Student: What is the target, and where does the binder sit on it?

Tutor: It is a bacterial transcriptional regulator of the Cro/CI family. The site spans helices and loops, mixing nonpolar patches with charged side chains. All structures and binding effects here are computed, so however plausible, they are predictions rather than measurements.

Student: The target sequence is: MNEIVRSRLGELLSQRAISKGLGITPQAVNQWFSKSVIPPRFVLQLCELTGWKVIPHEIRPDLYPSTDDGLPETLRGTSHAEQSEV

The starting minibinder, of 82 residues, is: SLEKLKKLLKLPKLEALLALSDDHLKEQDELYKKKEAKMAAAAKSKDGKKEMAKVEKWYNKENDKIWAEYEDMFKAIIKANQ

Predicted complex (target, then binder):
């Protein structure tokens, strides 16, 4: 994943929140951010944890080449994770 | 390794990615435990700061190697579809 996506992910979730939400050790999550790489197993779980504000295509476009890939049916056609804050 | 990748390519893609991810986590945990043991030993040495820096450099090198090997295997499995 690129630097912009990594930064957005870190703004949405603390590494502790990711660790607790996925059941992964904090040091393993830290490595994901250090390497800018999310293992394929965790991509969908992580996107769901962000409330789909970060989508699978943004994290691993090699595994999810379309913007709708990996999205739940209810979110297809709104594949961009851009949010307006109110 | 090539042996691990050959075995994984015989599995359905999703099953292979899950198994590889589990192995990756296991290797990361094992390497981290080795780092902690080496750090404890290094801290006992007369020049502990220098020895701890050597352990950190070794860990970073081994960790980078593990991540590169696993990412190469992930990409190979993702690309393989037959």
């Amino acid at each position: 994943m690129n630097e912009i996506v990594r930064s957005r992910l870190g703004e949405l979730l603390s590494q502790r929140a990711i660790s607790k939400g996925l059941g992964i050790t904090p040091q393993a999550v830290n490595q994901w951010f250090s390497k800018s790489v999310i293992p394929p197993r965790f991509v969908l779980q992580l996107c769901e944890l962000t409330g789909w504000k970060v989508i699978p295509h943004e994290i691993r476009p090699d595994l999810y080449p379309s913007t709708d890939d990996g999205l739940p049916e209810t979110l297809r056609g709104t594949s961009h994770a851009e949010q307006s804050e109110v | 390794s090539l042996e691990k990748l050959k075995k994984l390519l015989k599995l359905p893609k999703l099953e292979a990615l899950l198994a590889l991810s589990d192995d990756h986590l296991k290797e990361q945990d094992e390497l981290y435990k080795k780092k902690e043991a080496k750090m404890a030993a290094a801290a006992k040495s007369k020049d502990g700061k220098k020895e701890m820096a050597k352990v950190e450099k070794w860990y970073n090198k081994e960790n980078d190697k593990i991540w590169a090997e696993y990412e190469d295997m992930f990409k190979a499995i993702i690309k393989a579809n037959q």

The first step is L25V, where binder Leu25 rests against target Phe42. With that as the only difference, would binding stay the same?

Tutor: No, it is predicted to fall sharply. No reliable pose emerges. Valine may be too short to reach the ring, and it suits a helix less well.

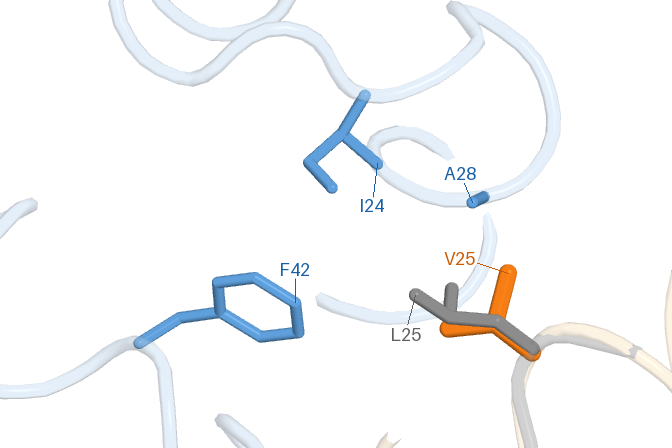
L25V overlaid on the earlier pose by target Ile24, Ala28 and Phe42, with the old side chain gray, the new orange and target residues blue. Throughout, dashed lines are the polar contacts of just the one model drawn; only those that persist from model to model count as bonds in the text.

Student: Binder Leu17 lies against target Pro40, and Leu25 against target Phe42. How would you categorise L17R/L25Y?

Tutor: As strongly affinity-reducing in the prediction, with no dependable placement. Added charge or bulk could spoil these nonpolar contacts, but neither change can be blamed alone.

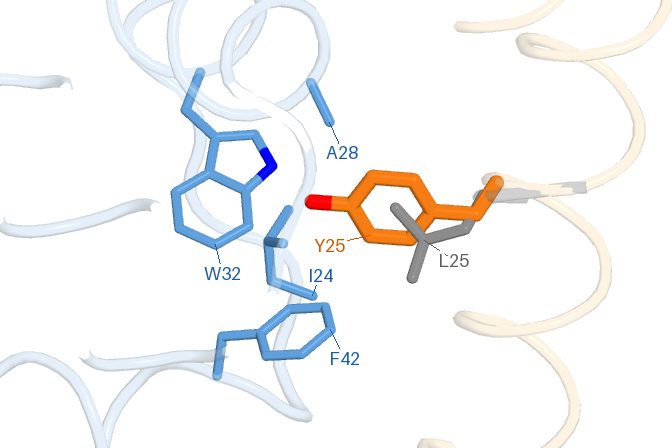
L25Y overlaid on the earlier pose, with target Ile24, Ala28, Trp32 and Phe42.

Student: Binder Lys75 only grazes target Arg60 and Asp62. Does K75Y bind more tightly than the best design so far?

Tutor: No, modelled binding is much weaker, and the pose is uncertain. Lysine's faint contacts don't explain so large a loss.

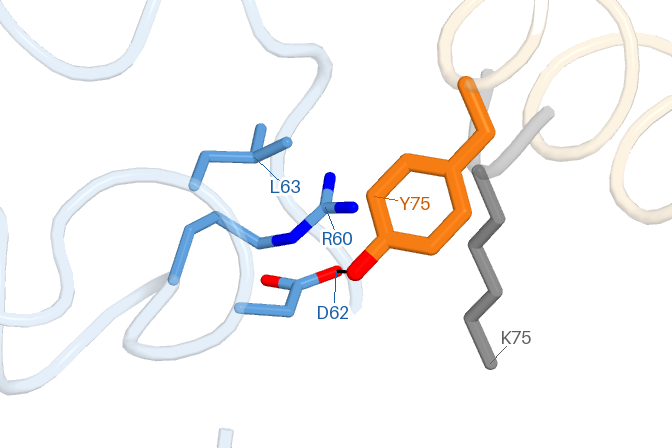
K75Y beside target Arg60, Asp62 and Leu63.

Student: Binder Ile78 nestles against target Asp62 and Leu63. Briefly, I78V and binding?

Tutor: Greatly impaired, the prediction says, with no settled pose. Valine is just one carbon smaller, which suggests this contact needs isoleucine's reach.

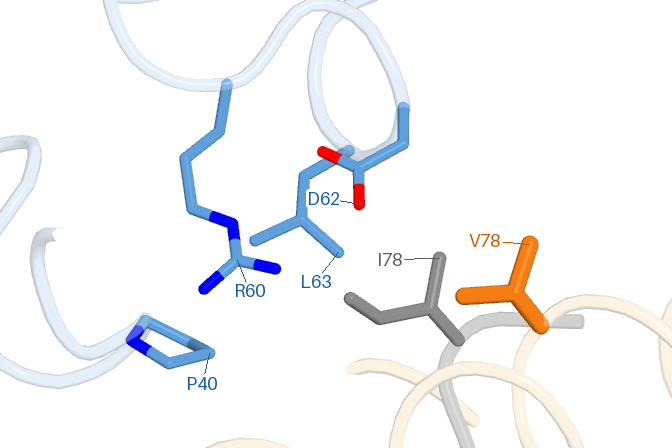
I78V among target Pro40, Arg60, Asp62 and Leu63.

Student: Binder Glu71 forms a salt bridge with target Arg60, close to the like charge of target Asp62. What does E71Q do to affinity?

Tutor: It reduces predicted affinity severely, leaving no trustworthy pose. Glutamine has much the same shape, so the missing negative charge probably matters.

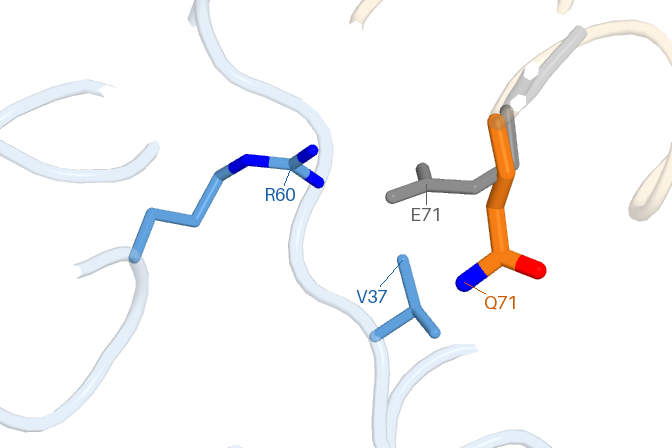
E71Q overlaid on the earlier pose, with target Val37 and Arg60.

Student: If E71W alone replaced that partner of target Arg60, would binding stay the same?

Tutor: No, it is expected to decrease, though less drastically. The pose is again unresolved. Tryptophan also removes the charge; why it costs less than glutamine is unclear.

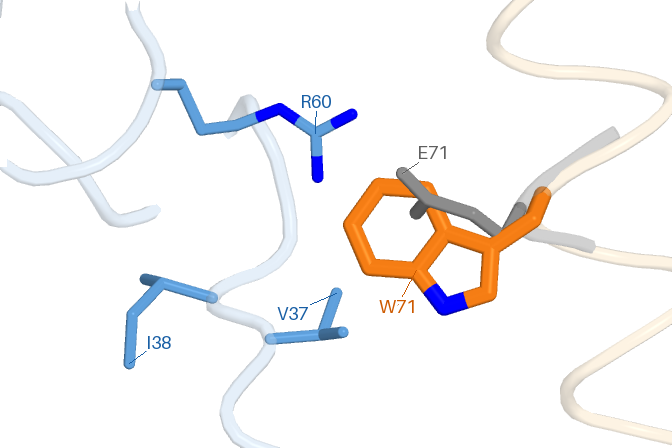
E71W overlaid on the earlier pose, with target Val37, Ile38 and Arg60.

Student: Binder Asn63 hydrogen-bonds to target Gln31. Which category fits N63V?

Tutor: Strongly affinity-enhancing, as computed, and it is carried forward. Val63 packs against target Gln31, which gains a hydrogen bond from binder Trp67. A small nonpolar neighbour may seat that glutamine well while being easier to strip of water.

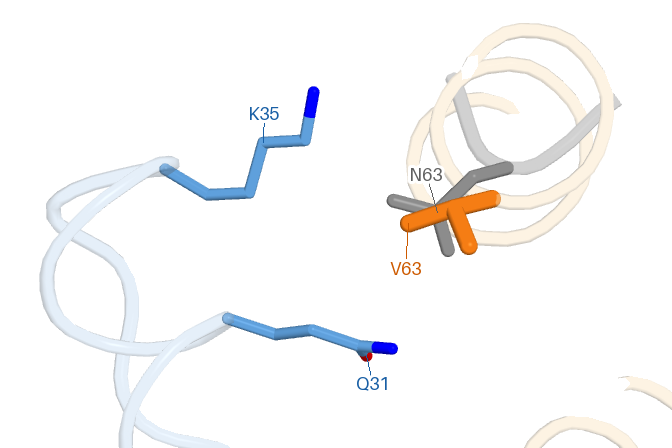
N63V beside target Gln31 and Lys35.

Student: Back to binder Ile78, against target Asp62 and Leu63. Does adding I78R give tighter binding?

Tutor: No, predicted binding is far weaker, without a credible pose. Arginine could in principle pair with the aspartate, but this result and valine's suggest a need for a well-fitted nonpolar side chain.

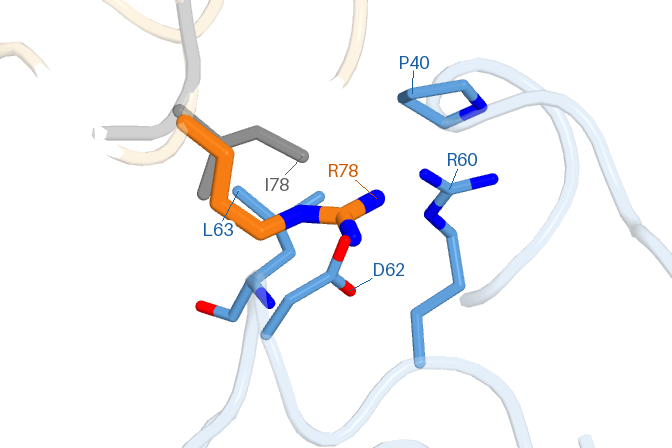
I78R overlaid on the earlier pose, with target Pro40, Arg60, Asp62 and Leu63.

Student: Binder Leu18 touches target Arg41, and binder Phe74 touches target Pro40. In short, L18F/F74L and binding?

Tutor: Heavily impaired in the model. Both new residues keep those partners, and binder Leu25 gains target Ile24. However, binder Ser21 loses its hydrogen bond to the target's Arg41 backbone, while binder Trp67 and Ile78 lose target Pro39 and Asp62, respectively. The fit seems disturbed more widely, and either change could be responsible.

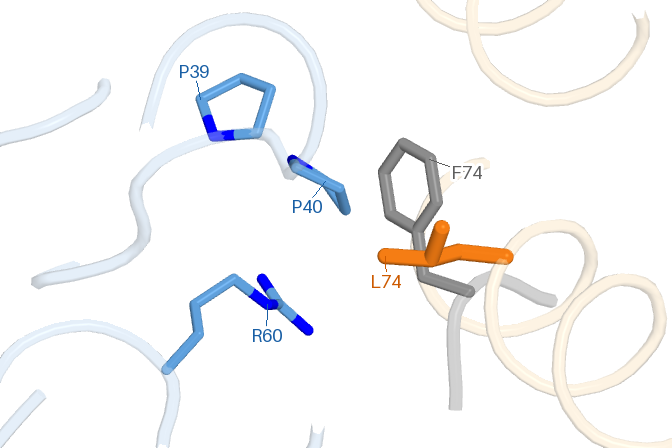
F74L beside target Pro39, Pro40 and Arg60.

Student: What does L18N, at that same contact with target Arg41, do to affinity?

Tutor: It raises predicted affinity, and joins N63V in the best design so far. Asn18 still lies against the arginine. A small polar residue may suit that charged neighbour, but no new contact explains the gain.

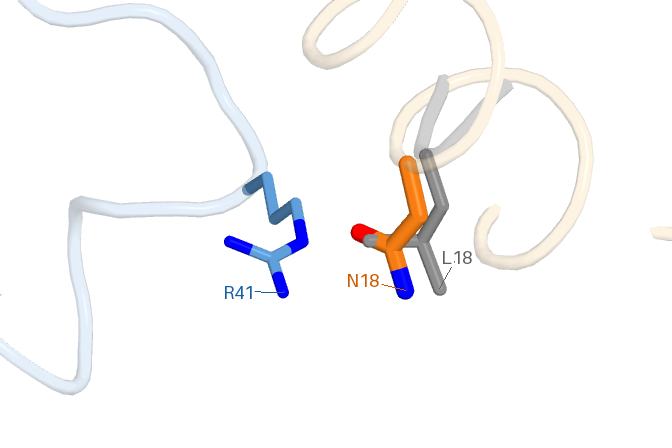
L18N beside target Arg41.

Student: Binder Asp22 presses against target Arg41 and forms a salt bridge with it. With D22Q as the sole difference, would binding hold steady?

Tutor: No, it is computed to drop steeply, and the binder has no clear placement. A neutral amide cannot keep the salt bridge, which is the likely cause.

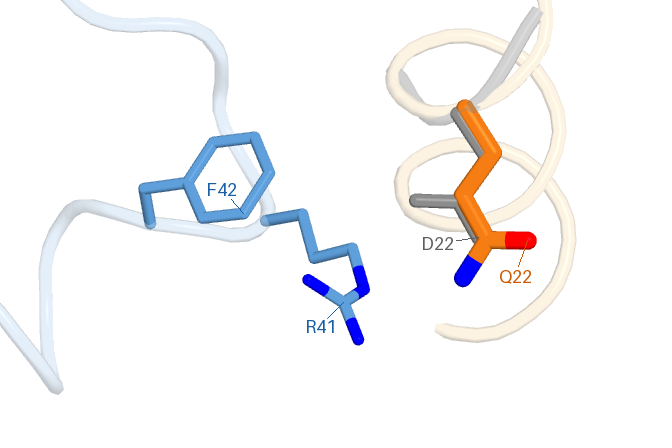
D22Q overlaid on the earlier pose, with target Arg41 and Phe42.

Student: How would you classify L25K, replacing the leucine against target Phe42?

Tutor: As sharply affinity-reducing in the model. The binder adopts a different pose, with Lys25 forming a salt bridge to target Glu48. Leucine's size and nonpolar character appear to suit the original patch, and a new ion pair does not compensate.

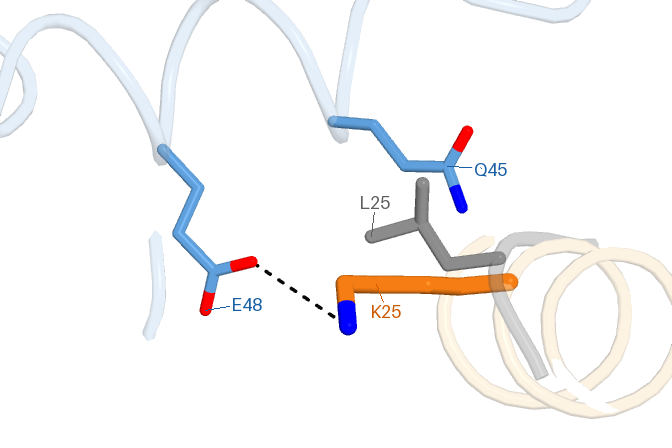
L25K with the old binder overlaid on the new pose, by target Gln45 and Glu48.

Student: Binder Glu71 now touches target Val37 as well as pairing with target Arg60. Does E71D bind more tightly?

Tutor: No, predicted binding is essentially unchanged, so Glu71 stays. Asp71 just brushes target Val37 and lacks the salt bridge. Given the glutamine and tryptophan results, negative charge here may matter more than a direct bridge.

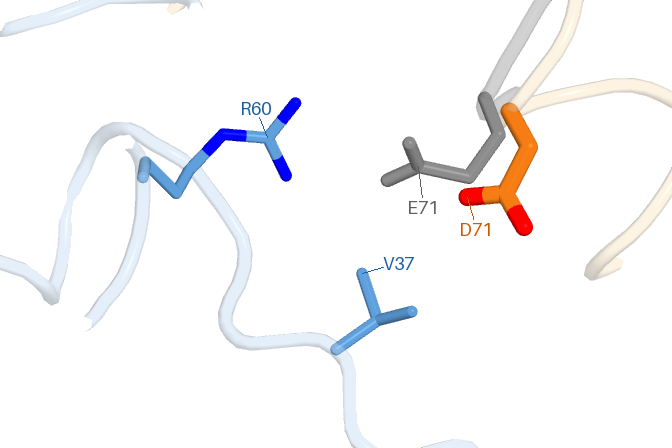
E71D beside target Val37 and Arg60.

Student: Binder Tyr59 makes only glancing contact with target Gln31. Briefly, Y59L and binding?

Tutor: Impaired, by prediction. Leu59 has no lasting target contact. Target Gln31 loses its contacts with binder Gln28 and Val63, though it gains a hydrogen bond from binder Tyr32, and binder Glu71 nears the like-charged target Asp62. Tyr59 may help organise the residues around the target glutamine.

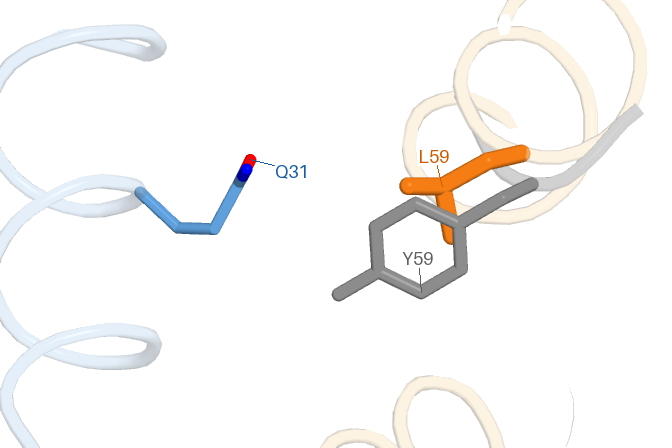
Y59L with target Gln31.

Student: Binder Tyr32 leans on target Gln27. What does Y32F do to affinity?

Tutor: It leaves computed affinity about where it is, and Tyr32 remains. Phe32 makes the same contact, so the hydroxyl seems dispensable.

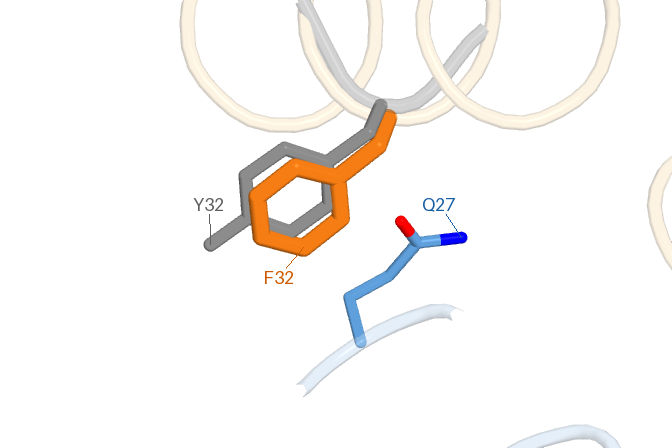
Y32F beside target Gln27.

Student: Binder Val63 sits against target Gln31. If only V63K differed, would binding be the same?

Tutor: No, a large decrease is predicted, with no convincing pose. Lysine puts a long, charged chain where valine fits, and may be repelled by target Lys35.

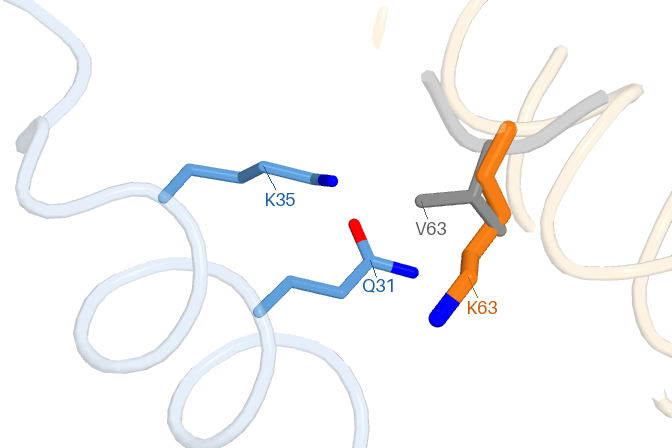
V63K overlaid on the earlier pose, with target Gln31 and Lys35.

Student: Binder Leu14 has no consistent target contact, while binder Gln28 touches and hydrogen-bonds to target Gln31. How would you categorise L14M/Q28Y?

Tutor: As affinity-enhancing in the prediction, and both changes are kept. Binder Met14 and Lys13 now reach target Leu63. Tyr28 lies across target Gln27, Ala28 and Gln31, hydrogen-bonding to the Gln27 backbone. Binder Trp67 gives up its hydrogen bond to target Gln31 and its packing with target Trp32 and Pro39. The broader coverage probably outweighs those losses, though neither change can take the credit alone.

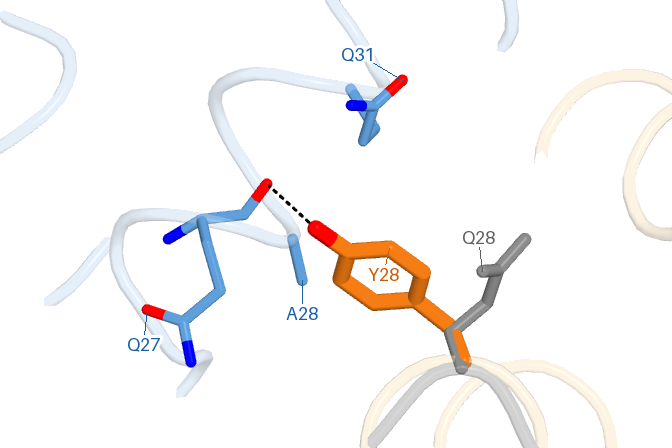
Q28Y beside target Gln27, Ala28 and Gln31.

Student: Which design is best overall?

Tutor: The one carrying L14M/L18N/Q28Y/N63V. It is predicted to bind far better than the start, with a confidently modelled interface. Its sequence is: SLEKLKKLLKLPKMEALNALSDDHLKEYDELYKKKEAKMAAAAKSKDGKKEMAKVEKWYNKEVDKIWAEYEDMFKAIIKANQ

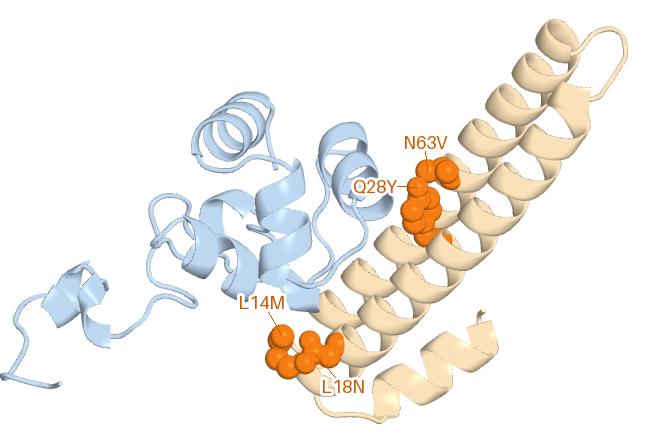
The whole final complex, with the target pale blue, the binder pale orange and side chains that differ from the start as orange spheres.

Student: So what does this target want from a binder?

Tutor: The predictions favor acidic residues facing its arginines: binder Asp22 at target Arg41, and glutamate or aspartate at binder position 71 near target Arg60. They also favor closely fitted nonpolar side chains, with binder Leu25 on target Phe42, Val63 on target Gln31, and Ile78 on target Asp62 and Leu63.

Around target Gln27 and Gln31 they favor aromatic rings: binder Tyr59, either tyrosine or phenylalanine at 32, and Tyr28, which is supported only together with Met14 over at target Leu63. At binder position 18, asparagine is preferred to leucine. Binder Asp64 pairs with target Lys35, Trp67 covers target Gln31, Lys35 and Val37, and Leu17 and Phe74 meet target Pro40, though no step isolates their contributions.

The predictions argue against neutralising binder positions 22 or 71, shortening 25 or 78, or putting positive charge at 25, 63 or 78. They also counsel care with binder Tyr59 and Lys75, where a light contact does not make a residue safe to replace.